Editing a nanobody against a STAS domain

The target is a STAS domain-containing protein from Bacteroidota.

Target sequence: MALTITRQENTFKVEGQLNTATVSNFKTHLVLMLNCLSQITIDIDKVSKIDTSGLDAIKTLYNNAKAWNKHFAIVGEGCKDIYEELRLTSV

Starting nanobody, numbered sequentially along the chain: QVQLVETGGGLVQAGGSLRLSCAASGRTSSIKTMAWFRQAPGTEREFVALISRDGSTNYADSVKGRFVISRDNDKNMAYLQMNSLKSEDTAIYYCGAAHRLVIFLRGSEEVVDYWGQGTQVTVSS

Predicted structure:
């Protein structure tokens, strides 16, 4: 159940599963990058599975971007659950 | 490969309404997201609204509740209905299109692959 984050410029490609076992590393890495950069793009094309803790982590990043006035984007067609949850919540 | 043409800009009094249109042509089957950005003099281009191929939308906080983005996939058109216009809405409005599905966008224009030439919107008080 590994999670891999690969950087290309300001785009962070996330691959694997976002769950209670992986979410801490995901948050720590991307919160740091959001703080250091003027903007980040999170690519979820390769996210195969996400649970409630993973969704909360993505919402936390959005809230930090808003509070810190940083540019932020989420792109890609991850698993259906991610897509529907993010779209319906209008984050 | 994809060309975007905006229409519908113009001069309008504060409190008024205006509807922008964006026609996409070329290899439009690869377009998953259409968006509107705007740029006022002396500022950077800022995100206004996006709509995905399935009709889902996202808006900048500054226009939420006043602007409505919509899309006609059969005609490869995107529309921006702008209501309750304020002088702060004066800008050049740009249509953008992206190959990627953009689920959420705060400020970032880097995800946009194609841009139109822009259409001027001027709101007088």
């Amino acid at each position: 159940m590994a999670l891999t984050i690969t950087r290309q410029e300001n785009t962070f490609k996330v691959e694997g599963q976002l769950n209670t076992a992986t979410v801490s590393n995901f948050k720590t890495h991307l919160v740091l990058m959001l703080n250091c950069l003027s903007q980040i793009t999170i690519d979820i094309d390769k996210v195969s599975k996400i649970d409630t803790s993973g969704l909360d982590a993505i919402k936390t990043l959005y809230n930090n971007a808003k509070a810190w006035n940083k540019h932020f984007a989420i792109v890609g067609e991850g698993c259906k659950d991610i897509y529907e949850e993010l779209r319906l919540t209008s984050v | 490969q994809v060309q975007l043409v905006e229409t519908g800009g113009g001069l309008v009094q504060a409190g008024g309404s205006l509807r922008l249109s964006c026609a996409a042509s070329g290899r439009t089957s690869s377009i998953k997201t259409m968006a509107w950005f705007r740029q006022a003099p002396g500022t950077e281009r800022e995100f206004v609204a996006l709509i995905s191929r399935d009709g889902s939308t996202n808006y900048a906080d500054s226009v939420k509740g006043r602007f409505v983005i919509s899309r006609d996939n059969d005609k490869n058109m995107a529309y921006l209905q702008m209501n309750s216009l304020k002088s702060e809405d004066t800008a050049i409005y740009y249509c953008g299109a992206a190959h990627r599905l953009v689920i959420f966008l705060r400020g970032s224009e880097e995800v946009v692959d194609y841009w139109g030439q822009g259409t001027q919107v001027t709101v007088s008080s």

All structures and binding outcomes here are computed predictions, with nothing measured in an assay.

Problem: Do serine in place of the binder's Asp54 and leucine in place of Phe104 do anything to binding?

Solution: Not really, the prediction is neutral, so the starting design remains the parent. Ser54, in CDR2, gains a hydrogen bond to the target's Tyr83. In CDR3, Leu104 keeps phenylalanine's contacts with the target's Tyr62, Phe72 and Ile74 but loses Val91. Gain and loss may cancel.

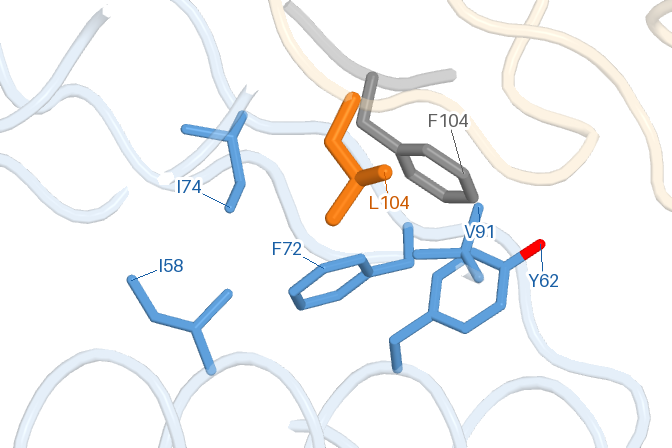
Leucine in place of Phe104 near Tyr62, Phe72 and Ile74, with the old side chain gray, the new one orange and target residues blue. The close-ups each come from a single predicted structure, whose polar contacts are dashed; the text counts only contacts that most of the models share.

Problem: How does alanine in place of the binder's Val102 alter the interaction?

Solution: The predicted interaction is greatly diminished. This CDR3 valine rests against the target's Val75, and alanine may be too small to cover that hydrophobic strand residue. The mutant has no reliable pose to confirm this.

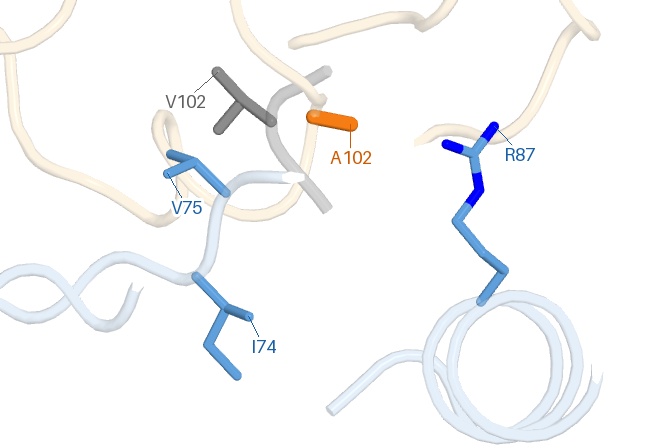
Alanine in place of Val102, laid onto the parent's pose near the target's Val75.

Problem: Is tyrosine in place of the binder's Leu101 an improvement?

Solution: No, predicted binding is neither better nor worse. Tyrosine gives up leucine's packing on the target's Gly76 and Tyr83, but still touches Glu77 and keeps the backbone hydrogen bond to Gly76, which may matter more.

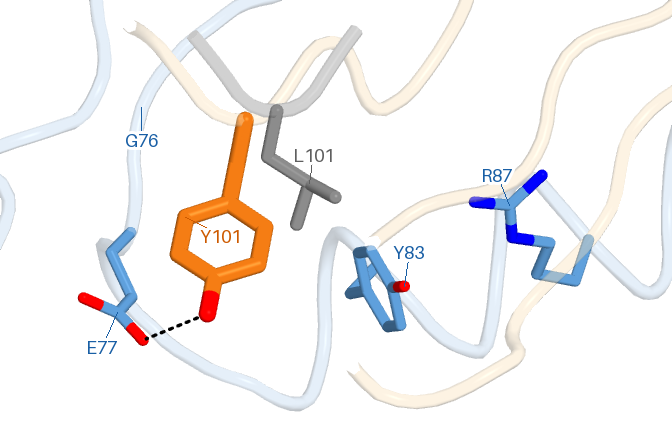
Tyrosine in place of Leu101, near the target's Gly76, Glu77 and Tyr83.

Problem: Do tyrosine in place of the binder's Arg100 and asparagine in place of Glu110 affect binding?

Solution: Yes, they are predicted to weaken it. In the parent's CDR3, Arg100 forms salt bridges with the target's Asp43 and Asp45, and Glu110 hydrogen-bonds to Gln39. Losing the positive charge is a plausible cause, but the edits come together and the mutant's pose is uncertain.

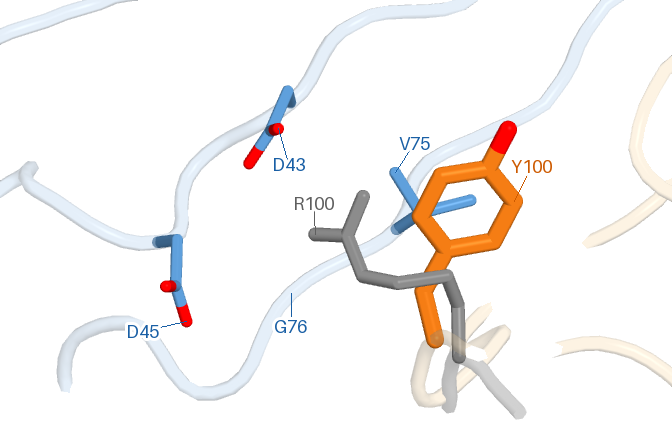
Tyrosine in place of Arg100, near the target's Asp43 and Asp45.

Problem: What does arginine in place of the binder's Ser56 do to the interaction?

Solution: The predicted interaction is enhanced, and this mutant becomes the parent. Serine's hydrogen bond to the target's Arg87 gives way to arginine packing on Tyr83, which also bonds to the backbone of the binder's Thr57. This CDR2 grip apparently outweighs losses elsewhere, including the salt bridge from the binder's Lys32 to Glu77.

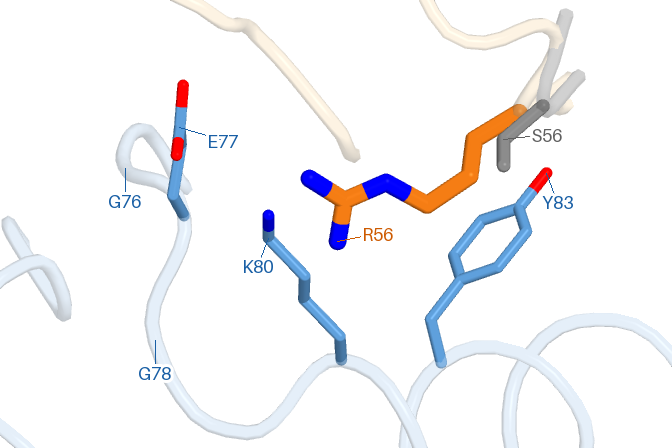
Arginine in place of Ser56 near the target's Tyr83, with the old binder laid onto the new pose.

Problem: Does proline in place of the binder's Val111 improve binding?

Solution: No, the prediction is a regression. Proline sits closer to the target's Ala73 and Val75 than valine does, and the binder's Glu110 gains a hydrogen bond to Thr41. These contacts don't explain the loss, though proline may constrain CDR3 awkwardly.

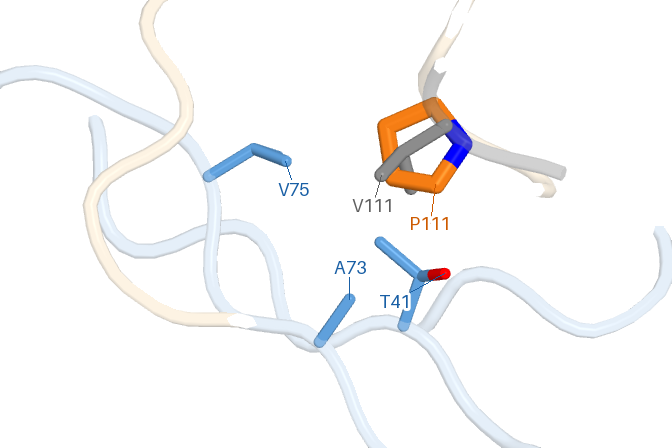
Proline in place of Val111, near the target's Ala73 and Val75.

Problem: Do glycine in place of the binder's Leu101 and arginine in place of Phe104 change binding?

Solution: Yes, they weaken predicted binding sharply. Gly101 keeps its backbone bond but loses the packing on the target's Gly76 and Glu77. Arg104 bonds to the backbone of Leu86 but loses Phe72 and Val91. Extra loop flexibility and a charge in a hydrophobic patch could both contribute.

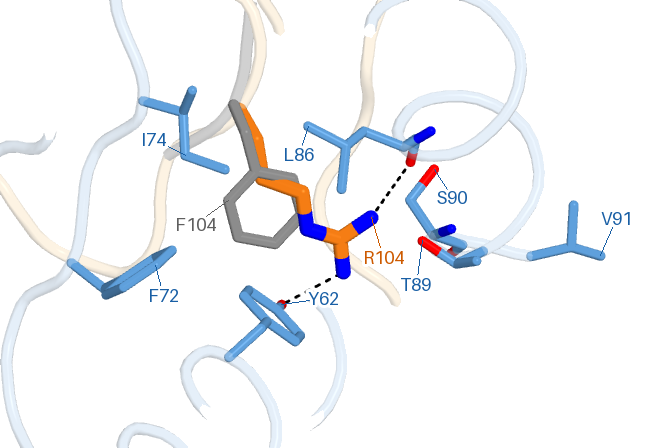
Arginine in place of Phe104, near the target's Tyr62, Ile74 and Leu86.

Problem: How do isoleucine in place of the binder's Asn58 and tyrosine in place of Gly107 alter the interaction?

Solution: The modelled interaction is diminished. Ile58 only grazes the target's Ser90, and Tyr107 adds nothing to glycine's backbone bond with His71. The binder's Arg56 gains a salt bridge to Glu84 but nears the like-charged Arg87, and Thr57 loses its bond to Tyr83. The added bulk may unsettle both loops.

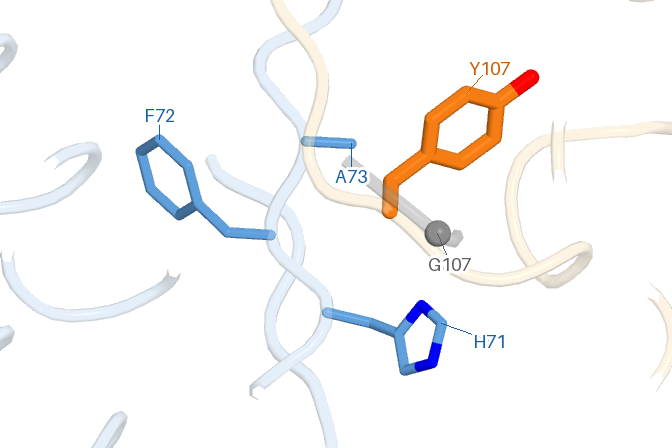
Tyrosine in place of Gly107, near the target's His71.

Problem: Is tyrosine in place of the binder's Val111 an improvement?

Solution: No, it is a large predicted regression. Where valine makes only light contact, tyrosine packs on the target's Thr41 and Val75 and hydrogen-bonds to Thr41. As with proline, added contacts don't explain the result. Valine may simply suit the loop's shape better.

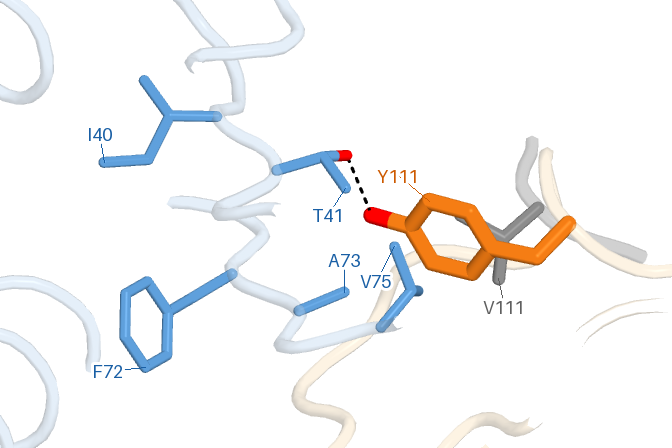
Tyrosine in place of Val111, near the target's Thr41 and Val75.

Problem: Does tyrosine in place of the binder's Lys32 do anything to binding?

Solution: Yes, it is expected to weaken it. This CDR1 lysine only brushes the target's Glu77 in the parent, and tyrosine makes no lasting contact. Even a loosely held positive charge may help beside that acid.

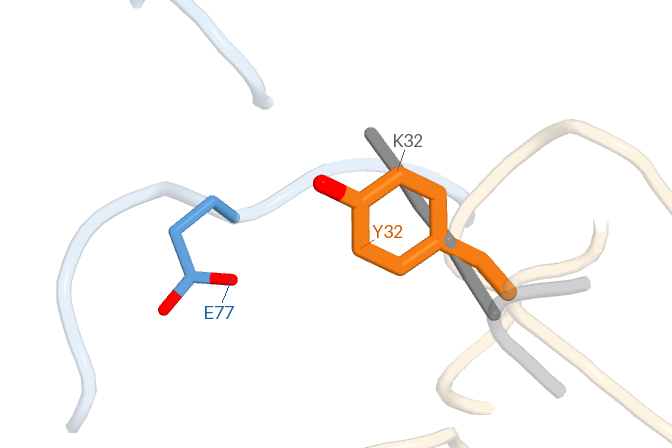
Tyrosine in place of Lys32, near the target's Glu77.

Problem: What do phenylalanine in place of the binder's Asn58 and glycine in place of Arg100 do to the interaction?

Solution: They diminish it in the prediction. Phe58 finds new packing on the target's Arg87 and Val91, but Gly100 gives up the salt bridges to Asp43 and Asp45 and the contact with Val75. Both mutants lacking Arg100 fare worse, which suggests its charge matters, although each carries a second edit.

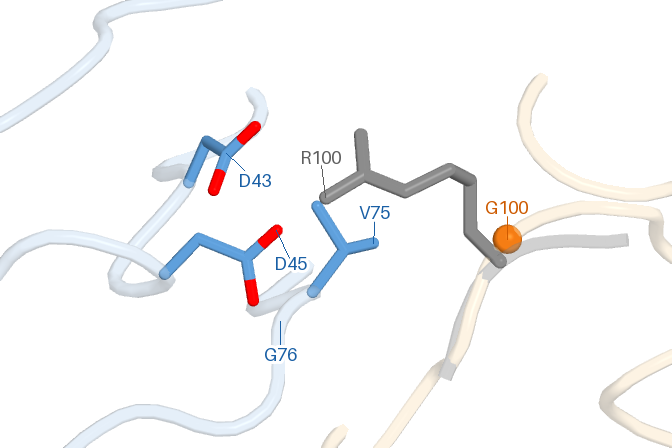
Glycine in place of Arg100, near the target's Asp43, Asp45 and Val75.

Problem: Do lysine in place of the binder's Arg56 and glutamate in place of Leu105 improve binding?

Solution: No, predicted binding regresses. Lys56 trades packing on the target's Tyr83 for a salt bridge with Glu84, and the binder's Thr57 loses its bond to Tyr83. Glu105 largely loses leucine's contact with Ala73, a nonpolar spot unlikely to welcome a charge. Either edit could be responsible.

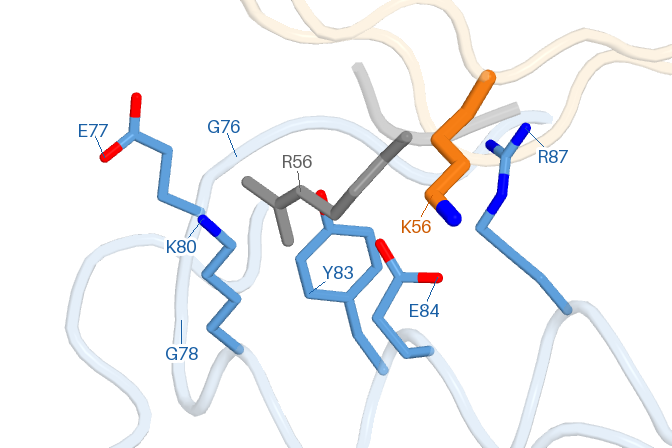
Lysine in place of Arg56, near the target's Tyr83 and Glu84.

Problem: Does valine in place of the binder's Ser108 affect binding?

Solution: Yes, it weakens predicted binding. Valine extends serine's contact with the target's His71 to Phe72 and Ala73, while the binder's Arg106 slips off Tyr62. The branched side chain may displace CDR3, though the contacts give no clear answer.

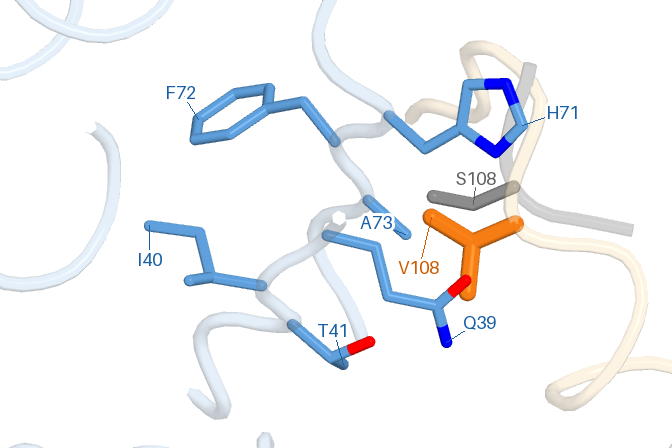
Valine in place of Ser108, near the target's His71, Phe72 and Ala73.

Problem: How do glycine in place of the binder's Arg106 and asparagine in place of Ser108 alter the interaction?

Solution: The computed interaction is diminished. Gly106 keeps the backbone bond to the target's Phe72 but loses arginine's packing on the Tyr62 helix and its hydrogen bonds to Asn69 and Lys70. Asn108 gains bonds to Ile40 and Thr41, apparently too little to compensate.

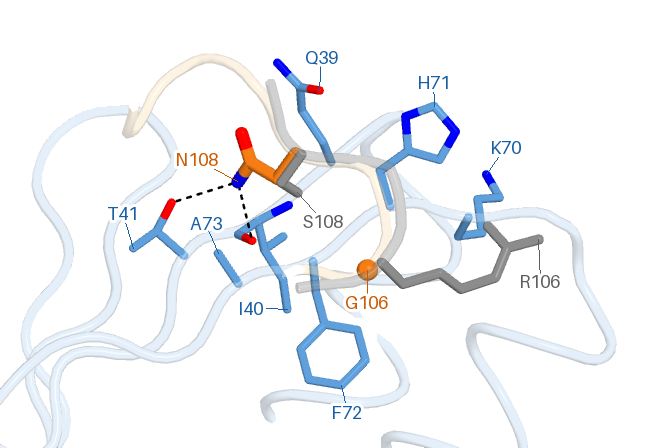
Glycine in place of Arg106 and asparagine in place of Ser108, near the target's Thr41, Lys70 and Phe72.

Problem: Are glutamine in place of the binder's Arg56 and alanine in place of Gly107 an improvement?

Solution: No, they are a predicted regression. Gln56 still packs on the target's Tyr83 and adds a hydrogen bond to Arg87, but the binder's Thr57 loses its bond to Tyr83. Ala107 loses the backbone bond to His71. The loop may need glycine's flexibility, but neither edit is tested alone.

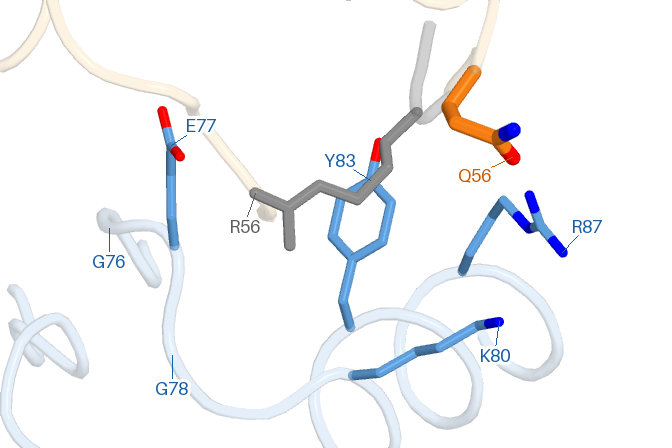
Glutamine in place of Arg56, near the target's Tyr83 and Arg87.

Problem: Do tyrosine in place of the binder's Leu101 and isoleucine in place of Phe104 do anything to binding?

Solution: Yes, they greatly strengthen predicted binding, and this mutant becomes the parent. The pose shifts. Tyr101 packs on the target's Glu77 and Lys80, while Ile104 leaves phenylalanine's hydrophobic patch and the binder's Leu105 now covers Tyr62 and Phe72. The binder's Ile103 reaches Cys79, Val102 bonds through its backbone to Tyr83, and Lys32 regains its salt bridge with Glu77. Tyr101 alone is neutral in the starting design, so the gain may need Ile104 or the combination.

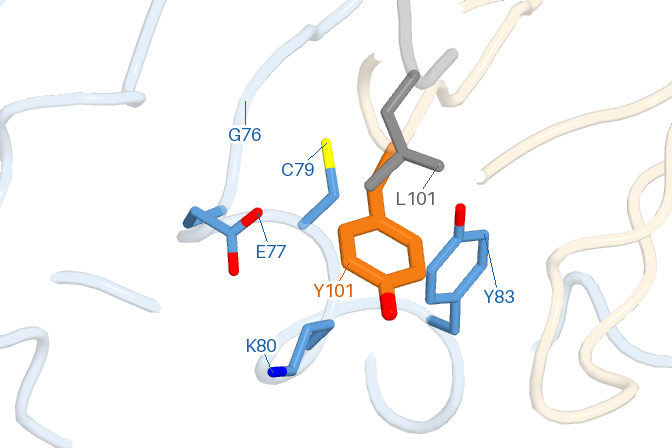
Tyrosine in place of Leu101, near the target's Glu77 and Lys80.

Problem: What does leucine in place of the binder's Arg106 do to the interaction?

Solution: The predicted interaction is greatly diminished. Leucine packs on the target's Tyr62, Ala65, Lys66 and Phe72 but cannot make arginine's hydrogen bonds to Asn69 and the Lys70 backbone. The binder's Lys32 salt bridge and Tyr101's contact with Lys80 also vanish, suggesting that arginine holds the shifted pose in place.

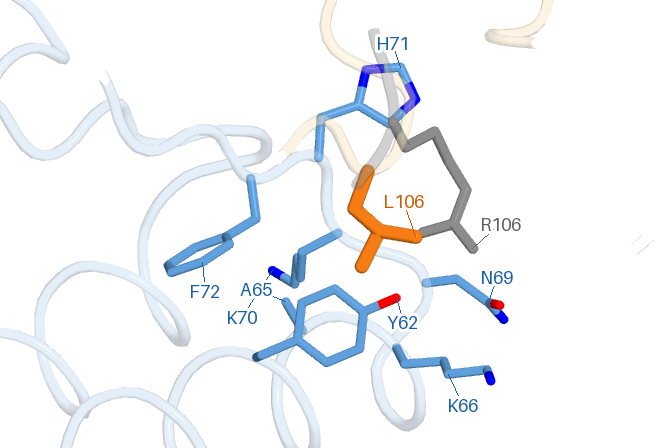
Leucine in place of Arg106, near the target's Tyr62, Asn69 and Lys70.

The best design carries Arg56, Tyr101 and Ile104, and is predicted to bind far better than the start, with a confidently modelled interface: QVQLVETGGGLVQAGGSLRLSCAASGRTSSIKTMAWFRQAPGTEREFVALISRDGRTNYADSVKGRFVISRDNDKNMAYLQMNSLKSEDTAIYYCGAAHRYVIILRGSEEVVDYWGQGTQVTVSS

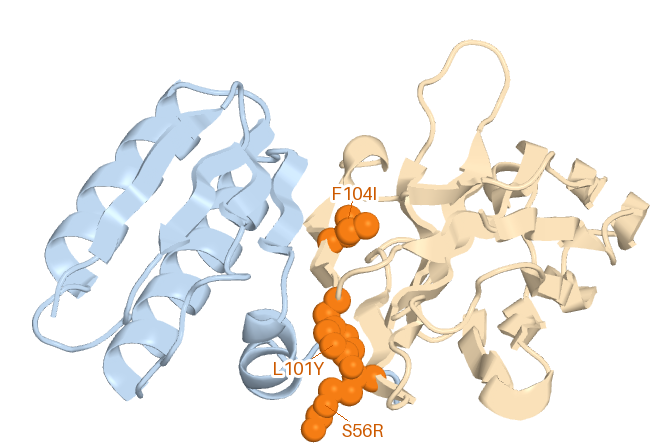
The final complex, with the target pale blue, the binder pale orange and the changed side chains as orange spheres.

The predictions favor a CDR3 that forms backbone bonds with the target's Phe72, Ile74 and Gly76 and presents hydrophobic side chains alongside: Val102 on the target's Val75, Ile103 against Cys79, Ile82 and Leu86, and Leu105 against Tyr62 and Phe72. Tyrosine at 101 does best paired with isoleucine at 104.

Around this core, they favor positive binder residues facing the target's acids: Arg100 at Asp43 and Asp45, Lys32 at Glu77, and Arg56 at Glu84, where it also packs on Tyr83. The binder's Arg106 supplies hydrogen bonds to the Asn69 loop.

They disfavor shrinking the binder's Val102, making Arg106 nonpolar, and replacing Ser108 or Val111 just to add contacts. More tentatively, since those edits come in pairs, they disfavor charges at 104 and 105 and anything larger than glycine at 107.